# Designing a minibinder against a DUF1653 domain-containing protein

The target is a DUF1653 domain-containing protein from the Terrabacteria group.

Target sequence: MQELQIGRVYRHFKGDYYLVEGLAHDSESGVPCVIYRKLYGDGGLWVRPLEMFLSRVDREKYPEVRQEYRFQLQEIASVAHHGE

Starting binder: SKNLSAKERLEILKEKFGITGDIGYFYRNANALLGLFSKEELKKVLRDLNKELSKIAKSKKEKEIYEKIINKTIDYVESLQ

All structures and outcomes here are computed predictions, and none has been checked by experiment.

## 1. Ile19 to Ala

The first candidate changes Ile19, in the binder's first helix, to Ala. The isoleucine only grazes target Val79. This candidate is predicted to bind worse, so the starting design remains the parent, the best design so far. No reliable binding arrangement emerges, which so marginal a contact does not explain.

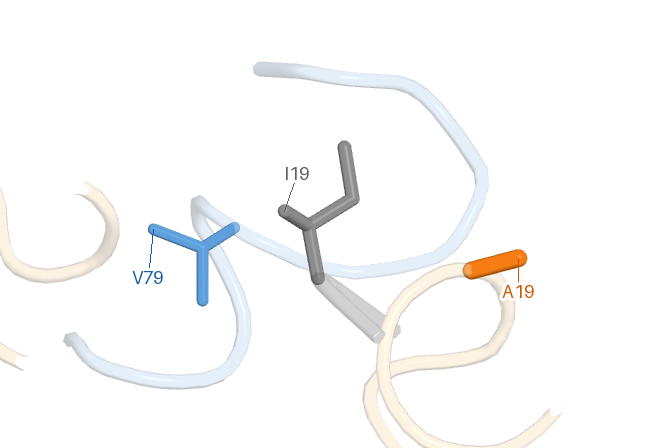
Ile19 to Ala near target Val79, overlaid on the parent's pose, with the old side chain gray, the new one orange and target residues blue. These views use one predicted model apiece and draw its polar contacts as dashes; the text follows the consensus of the predictions, so the two can differ.

## 2. Ile19 to Lys

The same Ile19, at the edge of target Val79, now becomes Lys. The calculation favors this replacement, and it becomes the parent. Lys19 makes no lasting contact with the target, although binder Ile23 picks up target Leu19. Any benefit is probably indirect: a long, charged side chain may support this helix in a way that Ala cannot.

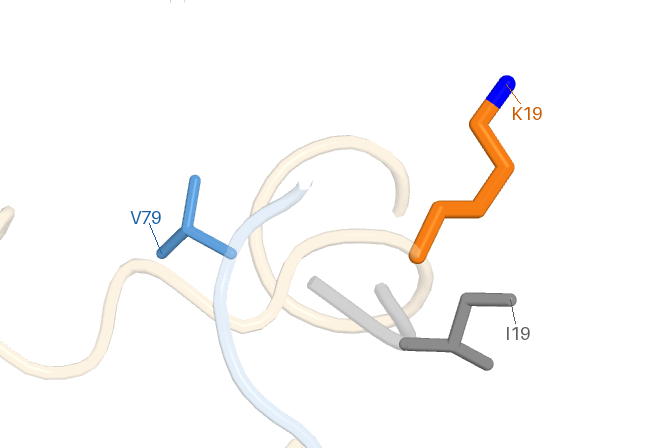
Ile19 to Lys, shown with target Val79.

## 3. Ala30 to Met

Ala30, in the binder's second helix, has no consistent target contact and is changed to Met. The candidate is expected to be a stronger binder and is carried forward.

Met30 reaches target Asp42, as does binder Leu34. Binder Lys72 gains a salt bridge to target Asp16, and binder Ile23 trades target Leu19 for Ser78. Meanwhile, binder Tyr27 loses its contact with target Asp42 and its hydrogen bond to the target's Tyr40 backbone. The longer side chain may help the binder settle against this loop, but several contacts change together.

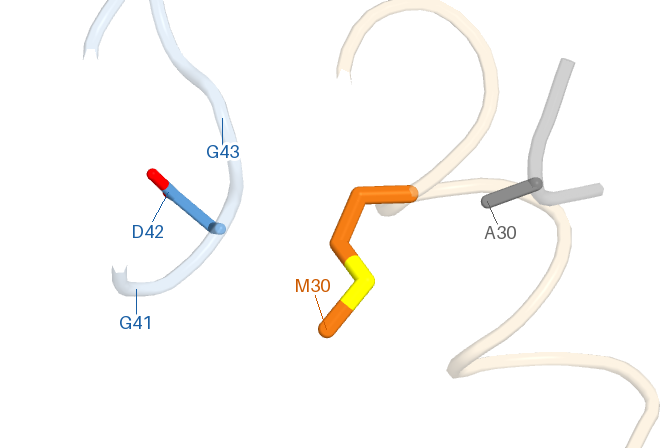
Ala30 to Met beside target Gly41, Asp42 and Gly43.

## 4. Tyr27 to Phe

Binder Tyr27, also in the second helix, lies against target Leu39, Tyr40 and Gly43. With Phe in its place, binding is predicted to be about the same, and the parent stays. Phe keeps all these contacts, though binder Ile23 leaves target Ser78. The hydroxyl appears dispensable.

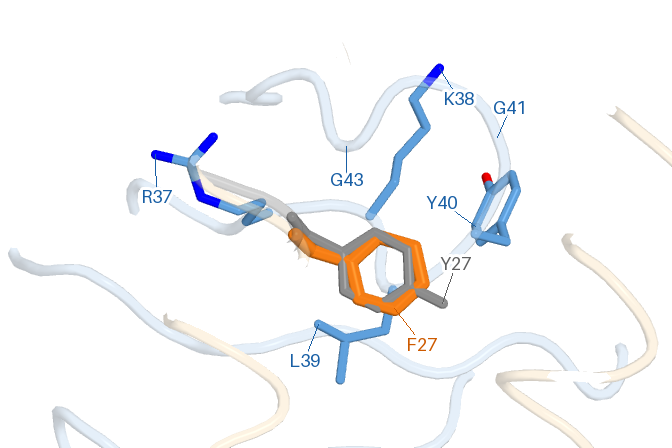
Tyr27 to Phe beside the target stretch from Arg37 to Gly43.

## 5. Tyr27 to Leu

Next, Leu replaces the binder's Tyr27 ring that covers target Leu39, Tyr40 and Gly43. The calculation strongly disfavors this candidate. Leu holds on to Leu39 alone, and the binder moves. Its Ile23 and Met30 lose their target contacts, while its Asp22 and Tyr76 find new ones. Hydrophobicity alone seems insufficient, probably because it takes a broad, flat ring to span this loop.

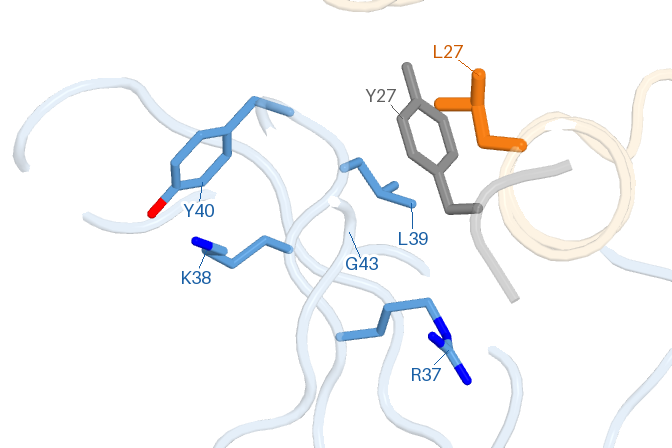
Tyr27 to Leu with target Arg37, Lys38, Leu39, Tyr40 and Gly43.

## 6. Lys72 to Ala

Lys72, in the binder's fourth helix, rests against target Tyr40 and forms a salt bridge with target Asp16. Replacing it with Ala gives what is expected to be a much weaker binder. Ala only brushes Tyr40, the salt bridge is gone, and the binder sits differently. Lysine likely does two jobs here, laying its hydrocarbon stem on the ring and offering its charge to the aspartate.

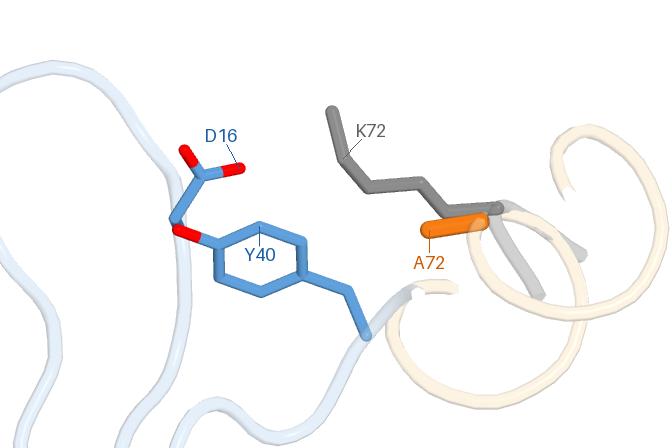
Lys72 to Ala with target Asp16 and Tyr40.

## 7. Tyr27 to Arg

This candidate puts Arg where binder Tyr27 meets target Leu39, Tyr40 and Gly43. It is predicted to bind far worse, and the model cannot place it on the target with confidence. A flexible, charged side chain is probably a poor substitute for an aromatic ring, especially near the target's positive Arg37 and Lys38.

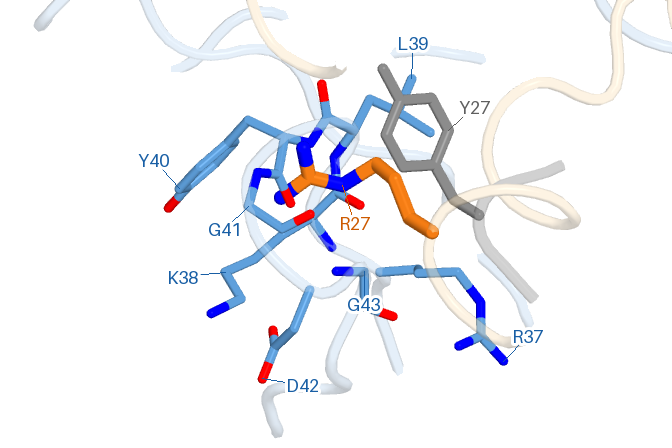
Tyr27 to Arg, overlaid on the parent's pose, with target Arg37 through Gly43.

## 8. Ile65 to Leu

Ile65, in the binder's fourth helix, touches target Tyr17 and Ile76 and is changed to its isomer Leu. The replacement is disfavored by the calculation.

Leu still reaches both residues, and binder Lys61 gains a salt bridge to target Glu75. However, binder Ile23 loses target Ser78, and binder Glu62 loses its hydrogen bond to the target's Ala77 backbone. These changes do not clearly explain the result, but the site may prefer a side chain that branches close to the backbone.

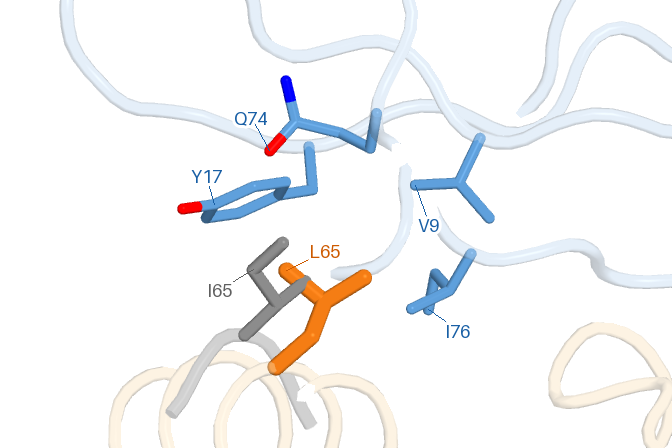
Ile65 to Leu among target Val9, Tyr17, Gln74 and Ile76.

## 9. Tyr66 to His

The binder's neighboring Tyr66 contacts target Ile76 and Ser78 and hydrogen-bonds to the backbone of target Ala77. With His here, the candidate is expected to be a weaker binder. His only skims Ile76 and Ala77, and binder Glu62 also loses its bond to Ala77. New contacts from binder Tyr27 and Tyr76 apparently do not compensate. The smaller, more polar ring probably covers target Ile76 too poorly.

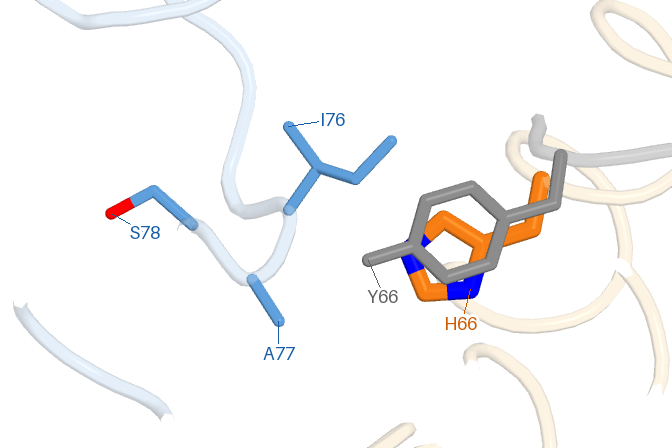
Tyr66 to His with target Ile76, Ala77 and Ser78.

## 10. Thr73 to Gln

Thr73, farther along the binder's fourth helix, is just within reach of target Leu39 and Tyr40. Changing it to Gln gives a candidate that is predicted to bind better and becomes the parent.

Gln73 lies against target Tyr40 and hydrogen-bonds to the backbone of target Gly41, so its extra length probably lets the amide reach a partner that Thr cannot. Binder Asn31 takes over the contact with target Asp42 from Met30 and Leu34, and binder Ile23 leaves target Ser78.

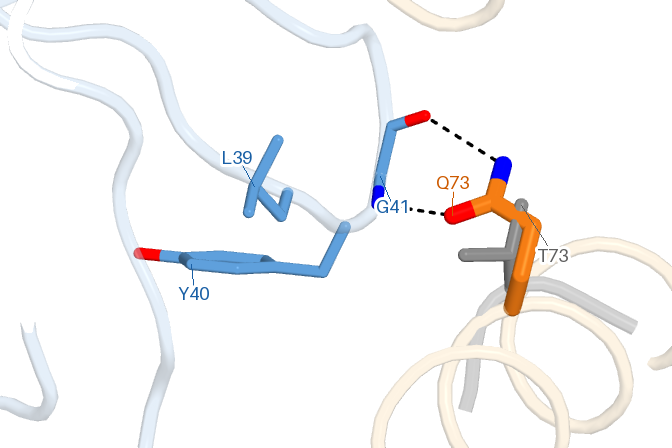
Thr73 to Gln with target Leu39, Tyr40 and Gly41.

## 11. Tyr27 to Phe

In the new parent, binder Tyr27 touches target Leu39 and Tyr40, and Phe is tried again. The calculation has no clear preference, so Tyr stays. Phe keeps both contacts and adds target Gly43, while binder Glu62 eases away from target Ala77. Again, the ring seems to be what matters.

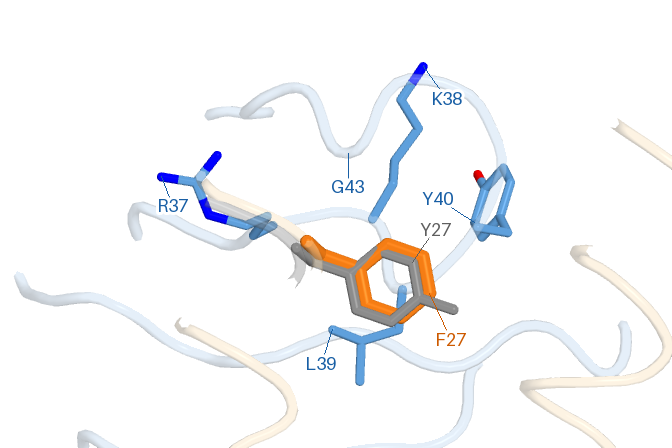
Tyr27 to Phe with target Arg37, Lys38, Leu39, Tyr40 and Gly43.

## 12. Lys68 to Ser

Lys68, in the binder's fourth helix, leans on target Tyr17 and is shortened to Ser. Predicted binding is essentially unchanged, and the parent is kept. Ser hardly reaches Tyr17, which suggests that this contact contributes little, perhaps because binder Ile65 and Ile69 already cover that ring.

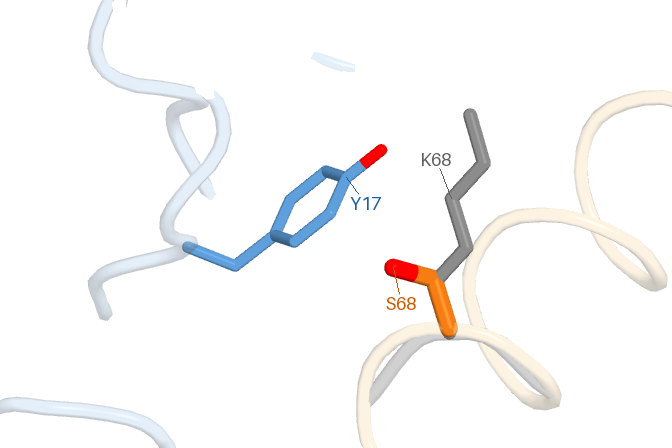
Lys68 to Ser next to target Tyr17.

## 13. Glu62 to Arg

Glu62, early in the binder's fourth helix, touches target Ile76 and Ala77 and hydrogen-bonds to the Ala77 backbone. Reversing its charge with Arg is heavily disfavored by the calculation.

Arg turns to target Glu75 instead, bonding to its backbone. Binder Ile23 loses target Leu39 and binder Gln73 loses target Tyr40, although binder Asn31 gains a backbone hydrogen bond with target Asp42. The bulkier side chain may fit poorly beside target Ile76 and disturb packing across the interface.

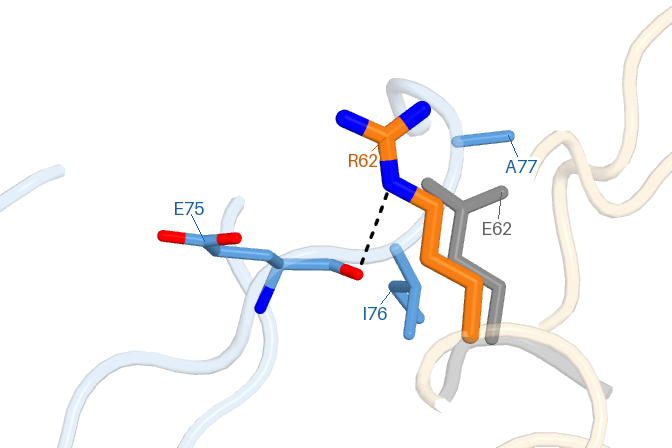
Glu62 to Arg with target Glu75, Ile76 and Ala77.

## 14. Ile65 to Val

Binder Ile65, now touching target Tyr17, Gln74 and Ile76, is trimmed to Val. This candidate is expected to bind about as well as the parent and is not adopted. Val keeps Tyr17 and Ile76, while binder Glu62 moves from target Ala77 to Glu75, so its hydrogen bond to Ala77 looks expendable. Unlike Leu, Val shares isoleucine's branching at the beta carbon, which may explain why it is tolerated.

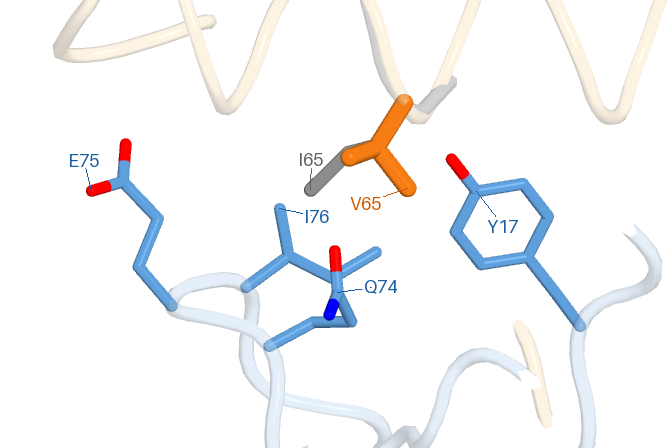
Ile65 to Val with target Tyr17, Gln74, Glu75 and Ile76.

## 15. Arg28 to Glu

Arg28, in the binder's second helix, forms a salt bridge with target Glu21 while lying against the like-charged target Arg37. The Glu replacement is predicted to bind worse. Glu28 finds no stable partner, not even Arg37. Binder Tyr27 and Asn31 gain hydrogen bonds to the target backbone, but binder Ile69 and Gln73 lose target Tyr17 and Tyr40, respectively. Pairing with Glu21 probably outweighs the repulsion from Arg37.

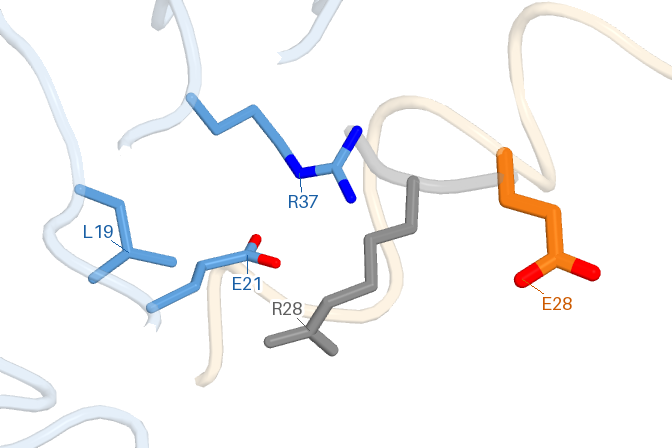
Arg28 to Glu with target Leu19, Glu21 and Arg37.

## 16. Ile23 to Val

Ile23, in the binder's second helix, sits against target Leu39 and is changed to Val. The calculation rates the two about equally, leaving the parent in place. Val still reaches Leu39, so the extra methyl group seems unnecessary. Binder Glu62 loosens against target Ala77 at no evident cost.

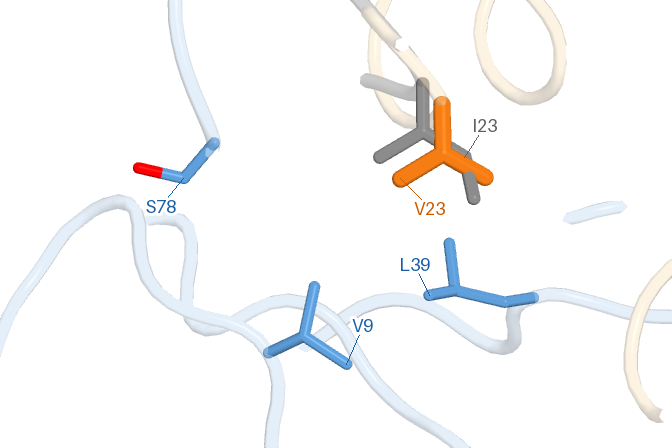
Ile23 to Val with target Val9, Leu39 and Ser78.

## 17. Lys68 to Thr

Binder Lys68, resting on target Tyr17, now becomes Thr. No real change in binding is predicted, and Lys stays. Thr maintains the Tyr17 contact, while binder Glu62 again loosens against target Ala77. Together with Ser, this suggests that position 68 needs neither length nor charge.

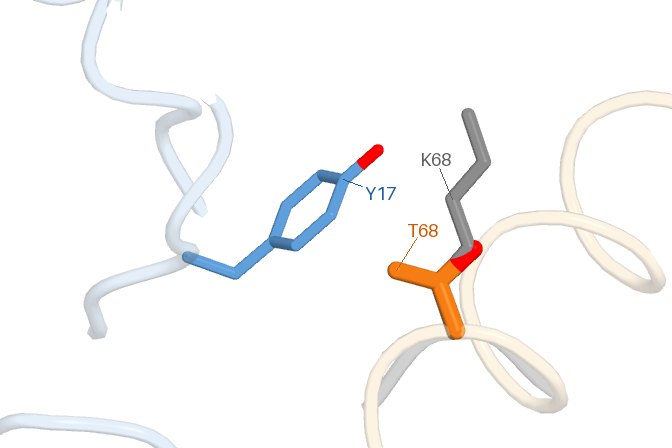
Lys68 to Thr next to target Tyr17.

## The final design and what the target wants

The best design is candidate 10, which carries Ile19 to Lys, Ala30 to Met and Thr73 to Gln. It is predicted to bind far better than the starting design, and its interface is modelled with confidence.

Final binder: SKNLSAKERLEILKEKFGKTGDIGYFYRNMNALLGLFSKEELKKVLRDLNKELSKIAKSKKEKEIYEKIINKQIDYVESLQ

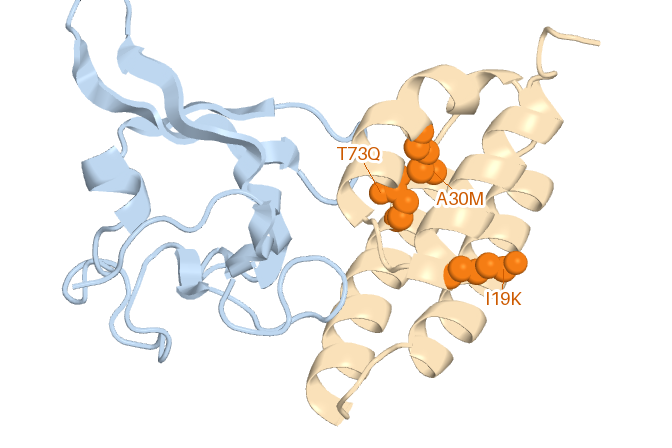
The final complex, with the target pale blue, the binder pale orange and the side chains that differ from the start as orange spheres.

The predictions favor a binder that grips the target's Leu39 to Gly43 loop with its second and fourth helices. That calls for an aromatic ring at binder position 27, either Tyr or Phe, and Gln at 73 to reach the target's Gly41 backbone. They also favor Lys72 across target Tyr40 and Asp16, and Arg28 paired with target Glu21.

Around target Tyr17 and Ile76, the preferred binder residues are Ile or Val at 65, Tyr at 66 and Glu at 62. Binder Ile69 spans target Tyr17 and Leu39 but is never varied. Position 23 accepts Ile or Val, and 68 accepts Lys, Ser or Thr. Lys19 and Met30 are each favored when introduced, though neither holds a steady target contact in the final model.

The calculations argue most strongly against Leu or Arg at binder position 27, Ala at 72 and Arg at 62. They also disfavor Ala at 19, Glu at 28, Leu at 65 and His at 66.